# Designing a minibinder for a YbaK domain protein

The surface this binder covers combines a polar patch around the start of a helix, an exposed strand edge, and a group of hydrophobic side chains. It belongs to a YbaK/aminoacyl-tRNA synthetase-associated domain-containing protein from Bacillota. The 94-residue binder meets it mainly through its strands.

Target sequence: MGHIKSILQENRIPFDILYHENPIRTAQEGADFFGIEIGQTAPTLILKSDKGYFAIIVSGGRGRVNLEKLSEILGCNQLKMAPPKEVQKITGYTVGSVPLVGLSLPCIIDKELFRYPFIYGGTGEPTSTLKIPPHALEQLNQVVAFLN

Starting binder sequence: MIRIKKLPGNAFYLEIIKDGVHVWGIIHVKDGKVYADLYVVKDNVPDIYHLNNLSKDEFRKKLKEILEEHGVELSEESLLLIADEEVEEYVEEN

Folding the sequences together gives this model.
């Protein structure tokens, strides 16, 4: 948590860390708790390929991801969802809590997120939520592709 | 294969690998209601489901429907273990 705050402050990103007594584990829980559209939530997922791991930050409103098309864009093969034990090993975070920033992975951003002035996503802890503008994802992550 | 592992905060990791379908999910039970994010992958295409504010019976019925739509059937015994707050860890091999 302190690492994420430092990154955001050093880069002068407007942000809020929203603390909540009960864990939020799913996109719809977050949407209901904050009174926002599910599409304004931004879960971070981990993908595995023959060339390594990627982070993908997806709008909670997206229903399907075409991994074959994405693998063509990335120039990789065997792109799939990383197993949860690998997510924890590679990132140090549990599935459902992977942070929006501060990962040392190439990143894919869902363009749907740019519809909103702010998005809500992980901090690495289930009892807090990061609220940031979506342009911060491009500024603070190693972006290699966009999901259309 | 079915894998269930309880996470802090009355949440559960779910994995199902059966009949060419791979399911990943986080299930959170709070105040008698079930919330879940499920990623159901068949032929390298994940279908994403966000389930909200369901009773356990409603959740298990919906999960069964989703699995059947992808050609997977689980026994009623296995379905009852999913979102069971007393289950700390469970592994079922095929």
């Amino acid at each position: 948590m302190g690492h994420i705050k430092s990154i955001l402050q050093e880069n002068r990103i407007p942000f809020d860390i929203l603390y909540h007594e009960n864990p939020i584990r799913t996109a719809q829980e977050g949407a209901d708790f904050f009174g926002i559209e599910i599409g304004q939530t931004a879960p971070t997922l981990i993908l595995k390929s023959d060339k390594g791991y990627f982070a993908i930050i997806v709008s909670g409103g997206r229903g399907r991801v075409n991994l074959e098309k994405l693998s063509e864009i990335l120039g990789c093969n065997q792109l799939k969802m990383a197993p949860p034990k690998e997510v924890q090993k590679i990132t140090g975070y549990t599935v459902g809590s992977v942070p929006l920033v501060g990962l040392s992975l190439p990143c894919i951003i869902d363009k749907e997120l740019f519809r909103y002035p702010f998005i809500y996503g992980g901090t690495g802890e289930p009892t807090s939520t990061l609220k940031i503008p979506p342009h911060a994802l491009e500024q603070l992550n190693q972006v290699v592709a966009f999901l259309n | 294969m079915i894998r269930i592992k309880k996470l802090p905060g009355n949440a559960f990791y779910l994995e199902i690998i059966k009949d060419g379908v791979h399911v990943w999910g986080i299930i959170h039970v709070k105040d008698g209601k079930v919330y879940a994010d499920l990623y159901v992958v068949k032929d390298n295409v994940p279908d994403i489901y966000h389930l909200n504010n369901l009773s356990k019976d409603e959740f298990r019925k919906k999960l069964k429907e989703i699995l059947e739509e992808h050609g997977v059937e689980l026994s009623e015994e296995s379905l009852l273990l999913i979102a069971d707050e007393e289950v700390e860890e469970y592994v079922e091999e095929n």

All structures and binding effects here are computed, and only experiments could confirm them. Each variant is made from the running best, initially the starting binder, and compared with it.

## 1. H28F

Q: Does H28F confer improved recognition of the target?

A: No, predicted recognition worsens. On binder strand 3, H28 lies against target P23, R25 and E29 and hydrogen-bonds to E29. Phenylalanine cannot make that bond, a possible cause, though the variant has no reliable pose to inspect. H28 stays.

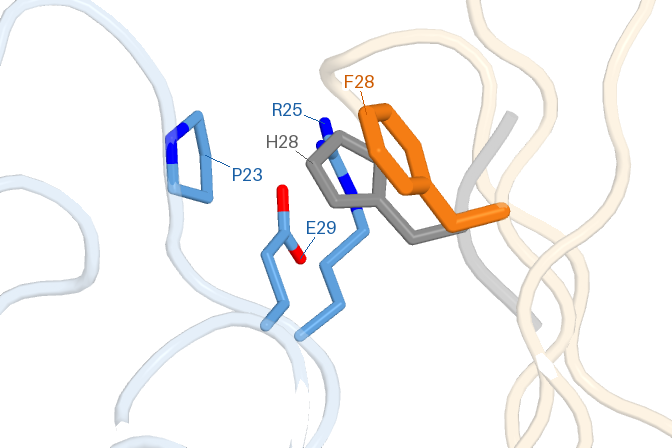
H28F beside target P23, R25 and E29, with the old side chain gray, the new one orange and target residues blue. Dashes in these pictures mark polar contacts in a single prediction; the text counts only contacts that most of the models share.

## 2. I26A+I48R

Q: Is the I26A+I48R variant worse at binding than the running best?

A: Yes, it is predicted to be worse. Binder I26 (strand 3) contacts target V95, while binder I48 (strand 5) rests on target G63 and shares a backbone hydrogen bond with it. The variant cannot be placed confidently, and neither change can be blamed alone. Both are dropped.

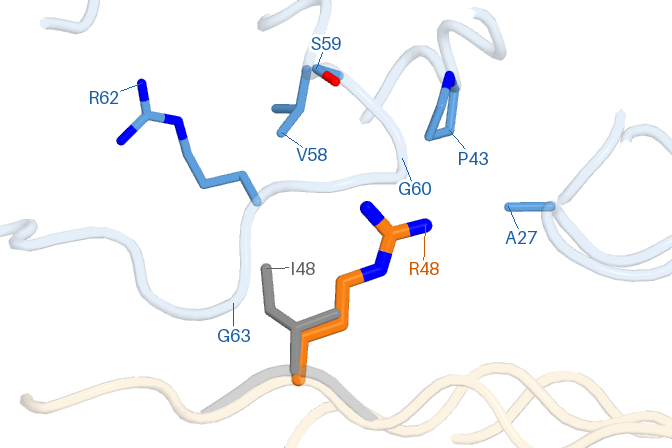
I48R, overlaid on the earlier pose, near target G60, R62 and G63.

## 3. A36L

Q: Relative to the running best, would A36L be expected to raise or lower binding?

A: Lower it, most likely. A36, on binder strand 4, only grazes target T26. Leucine may be too bulky here, but no dependable pose shows this. Alanine stays.

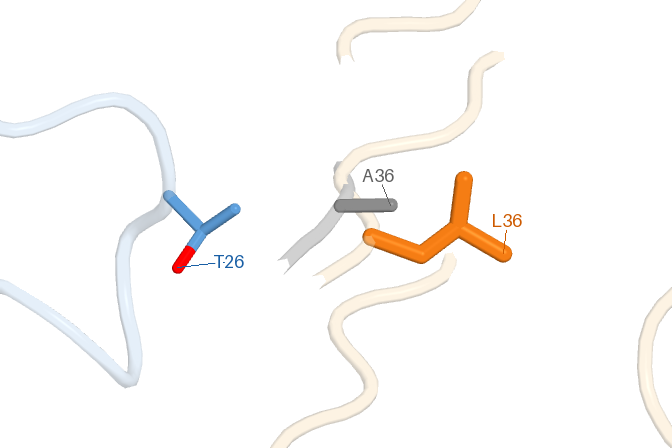
A36L beside target T26.

## 4. H28Q

Q: How should H28Q be ranked against the running best in binding the target?

A: Below it, by prediction. Glutamine can donate a hydrogen bond, yet this variant's placement is also uncertain. Taken with H28F, this suggests that target P23, R25 and E29 favor histidine's particular combination of shape and polarity. Binder H28 is retained.

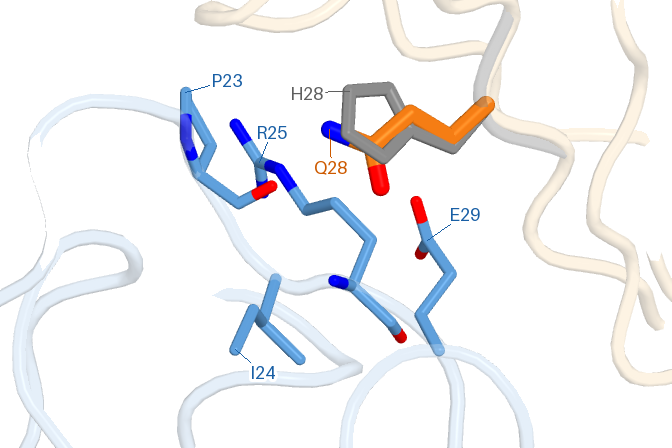
H28Q, overlaid on the earlier pose, near target P23, R25 and E29.

## 5. Y39F

Q: Does Y39F improve recognition of the target?

A: No, modelled recognition worsens. Y39, on binder strand 4, sits against target L45 and M81. Phenylalanine lacks only the hydroxyl, so that group seems to matter, although these contacts do not explain why and the new pose is unreliable. Tyrosine stays.

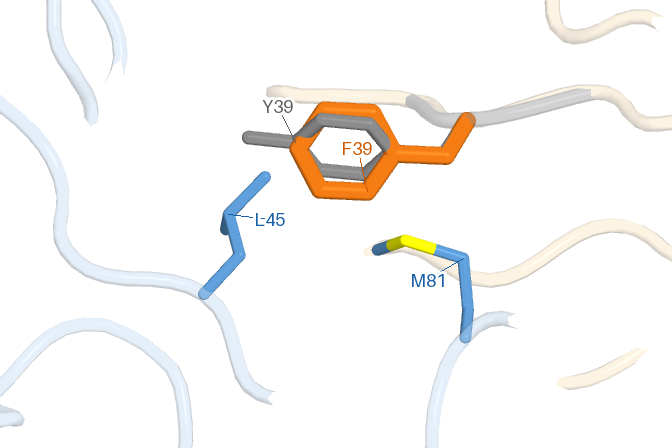
Y39F, overlaid on the earlier pose, with target L45 and M81.

## 6. Y13E

Q: Is the Y13E variant worse at binding than the running best?

A: No, it's predicted to be better. On binder strand 2, tyrosine contacts target P84, whereas glutamate reaches both P84 and V95. Elsewhere, binder N44 gains contact with target L67 and a hydrogen bond to the target L79 backbone, and binder P46 meets target M81. Binder H28 and K30 lose some packing. The benefit may come from a broader resettling of the interface. Y13E is carried forward.

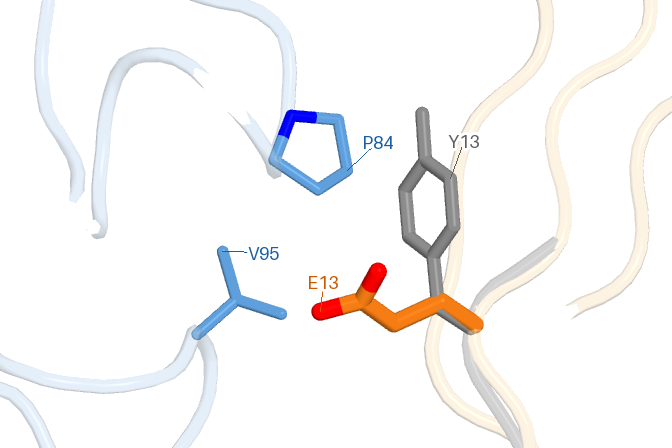
Y13E beside target P84 and V95.

## 7. N52A

Q: Would N52A be expected to raise or lower binding relative to the running best?

A: Raise it, most likely. On binder strand 5, alanine keeps the contact with target Q28 but gives up asparagine's hydrogen bond to target D32. Binder K30 and H50 gain packing against target E29 and A27, respectively. The lost bond may have been worth little in competition with water. N52A is kept.

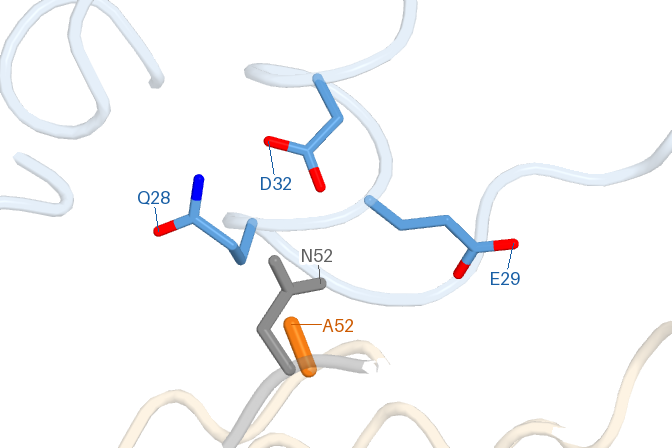
N52A near target Q28, E29 and D32.

## 8. P46L

Q: How should P46L rank against the running best in binding?

A: Far above it, in the prediction. On binder strand 5, both residues contact target V65, L67 and M81 and share a backbone hydrogen bond with V65. Binder V41 now touches target L67, and binder N44 trades its bond to target L79 for a backbone bond with L67.

Leucine may fill this hydrophobic patch better. Removing proline, which is rigid and lacks a backbone NH, may also ease strand pairing. P46L joins the running best.

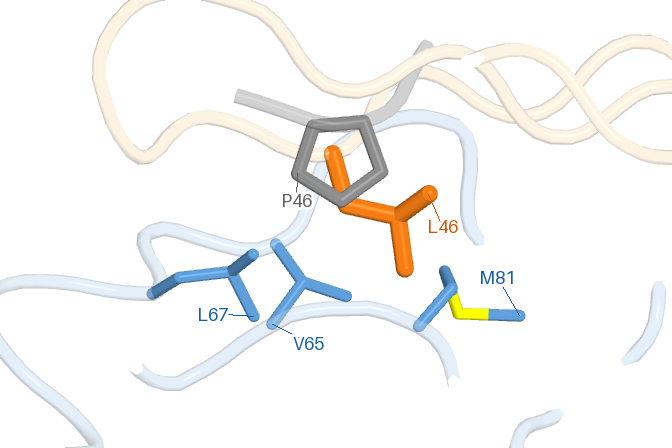
P46L among target V65, L67 and M81.

## 9. N44G

Q: Does N44G confer improved recognition of the target?

A: No; predicted recognition is essentially unaffected. This binder loop position loses its packing against target E68 but keeps its backbone hydrogen bonds with target L67 and E68, which require no side chain. The change is not adopted.

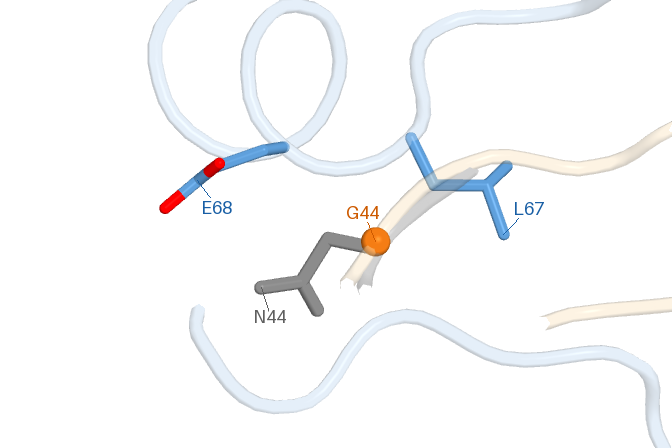
N44G beside target L67 and E68.

## 10. W24V+N44M

Q: Is the W24V+N44M variant worse at binding than the running best?

A: No, it's computed to be better. On binder strand 3, valine preserves tryptophan's contacts with target M81, P84 and V95 with much less bulk. Methionine keeps the loop's backbone bonds and adds packing against target L67. Binder E15 gains contact with target P83, and binder E13 shifts from target V95 to P84. Either change, or both, could be responsible, and they go forward together.

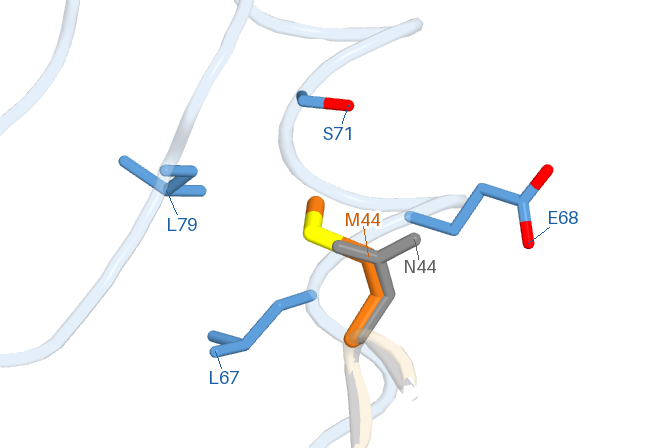
N44M near target L67, E68, S71 and L79.

## 11. I48Q

Q: Relative to the running best, would I48Q be expected to raise or lower binding?

A: Neither; it would likely leave binding unchanged. Isoleucine lies against target R62 and G63, with a backbone bond to G63. Glutamine instead contacts target G60 and hydrogen-bonds to the backbone of target S59 and R62. The exchange appears roughly even, and binder I48 stays.

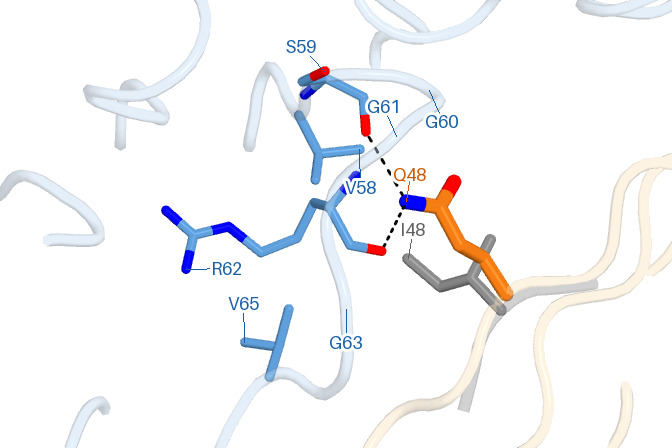
I48Q near target S59, G60, R62 and G63.

## 12. M44L

Q: How should M44L be ranked against the running best in binding?

A: Level with it, as modelled. Leucine reproduces methionine's packing and backbone bonds with target L67 and E68, so either hydrophobic side chain seems to serve. Binder M44 remains.

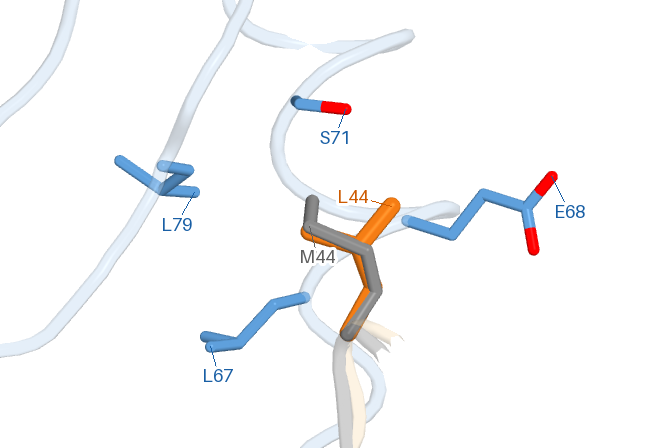
M44L near target L67, E68, S71 and L79.

## 13. D47L

Q: Does D47L improve recognition of the target?

A: No; computed recognition is about the same. On binder strand 5, a salt bridge with target R64 gives way to packing against that arginine, and binder H50 loses contact with target A27. Arginine's long hydrocarbon stem may let leucine compensate for the missing charge. Binder D47 stays.

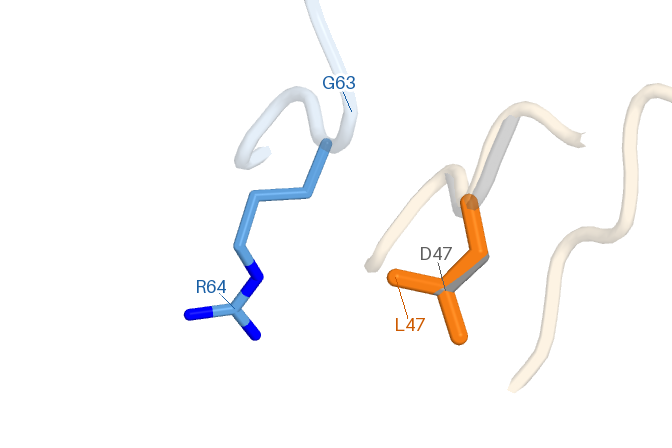
D47L beside target G63 and R64.

## 14. Y39D

Q: Is the Y39D variant worse at binding than the running best?

A: Yes, far worse by prediction, and no trustworthy pose emerges. Aspartate removes the ring that covers target L45 and M81 and would put a charge near these nonpolar residues. That plausibly explains a larger penalty than for Y39F. Tyrosine is retained.

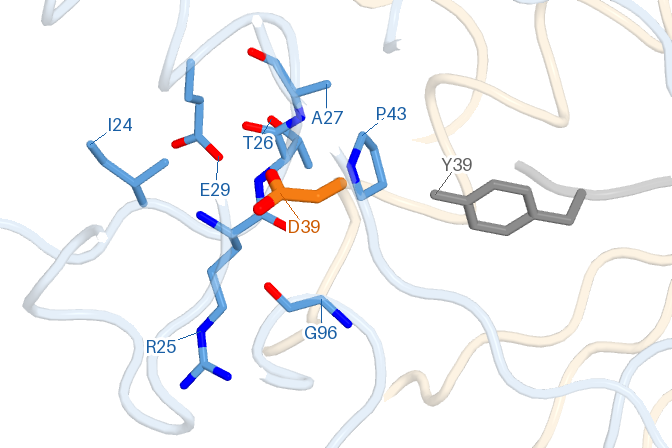
Y39D, overlaid on the earlier pose, near target T26, A27 and P43.

## 15. Y35R+L46S

Q: Would Y35R+L46S be expected to raise or lower binding relative to the running best?

A: Neither; binding would likely stay about the same. On binder strand 4, arginine keeps tyrosine's contact with target E29 and adds a salt bridge, while binder K30 loses its own. Serine keeps the backbone bond to target V65 and contact with L67, but no longer packs against V65 or M81.

The changes may offset each other, or escaping proline may matter more at binder position 46 than leucine's bulk. Neither is carried forward.

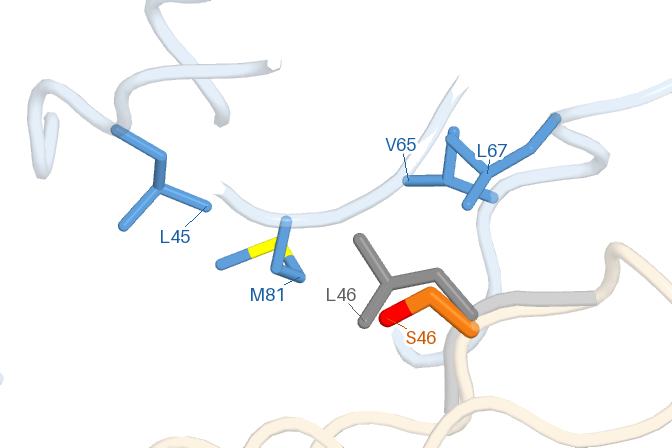
L46S near target L45, V65, L67 and M81.

## What this target wants from a binder

The best design overall carries Y13E+W24V+N44M+P46L+N52A. It has a confidently modelled interface and is predicted to bind far better than the start.

Final binder sequence: MIRIKKLPGNAFELEIIKDGVHVVGIIHVKDGKVYADLYVVKDMVLDIYHLANLSKDEFRKKLKEILEEHGVELSEESLLLIADEEVEEYVEEN

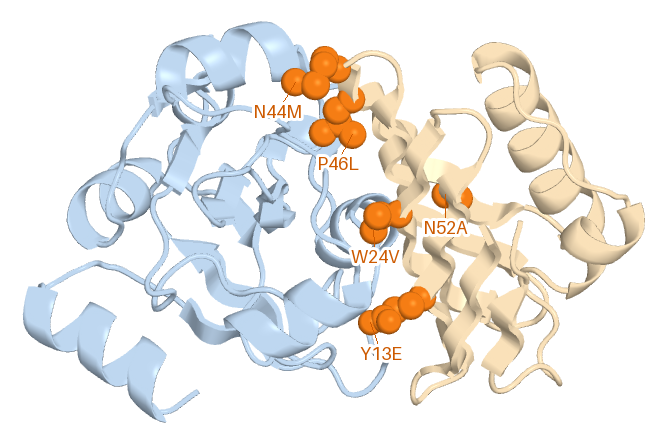
The final complex, with the target pale blue, the binder pale orange and side chains that differ from the start as orange spheres.

The predictions favor backbone pairing between binder positions 44, 46 and 48 and the target stretch from G63 to E68, with leucine preferred to proline at 46. They also favor binder Y39 against target L45 and M81, and binder H28 against target P23, R25 and E29.

Elsewhere on the binder, they prefer glutamate at 13, alanine at 52, and valine at 24 together with methionine or leucine at 44. Positions 47 and 48 tolerate leucine and glutamine, respectively. The changes to avoid, by prediction, are phenylalanine or glutamine at 28, leucine at 36, the I26A+I48R pair, and phenylalanine or especially aspartate at 39.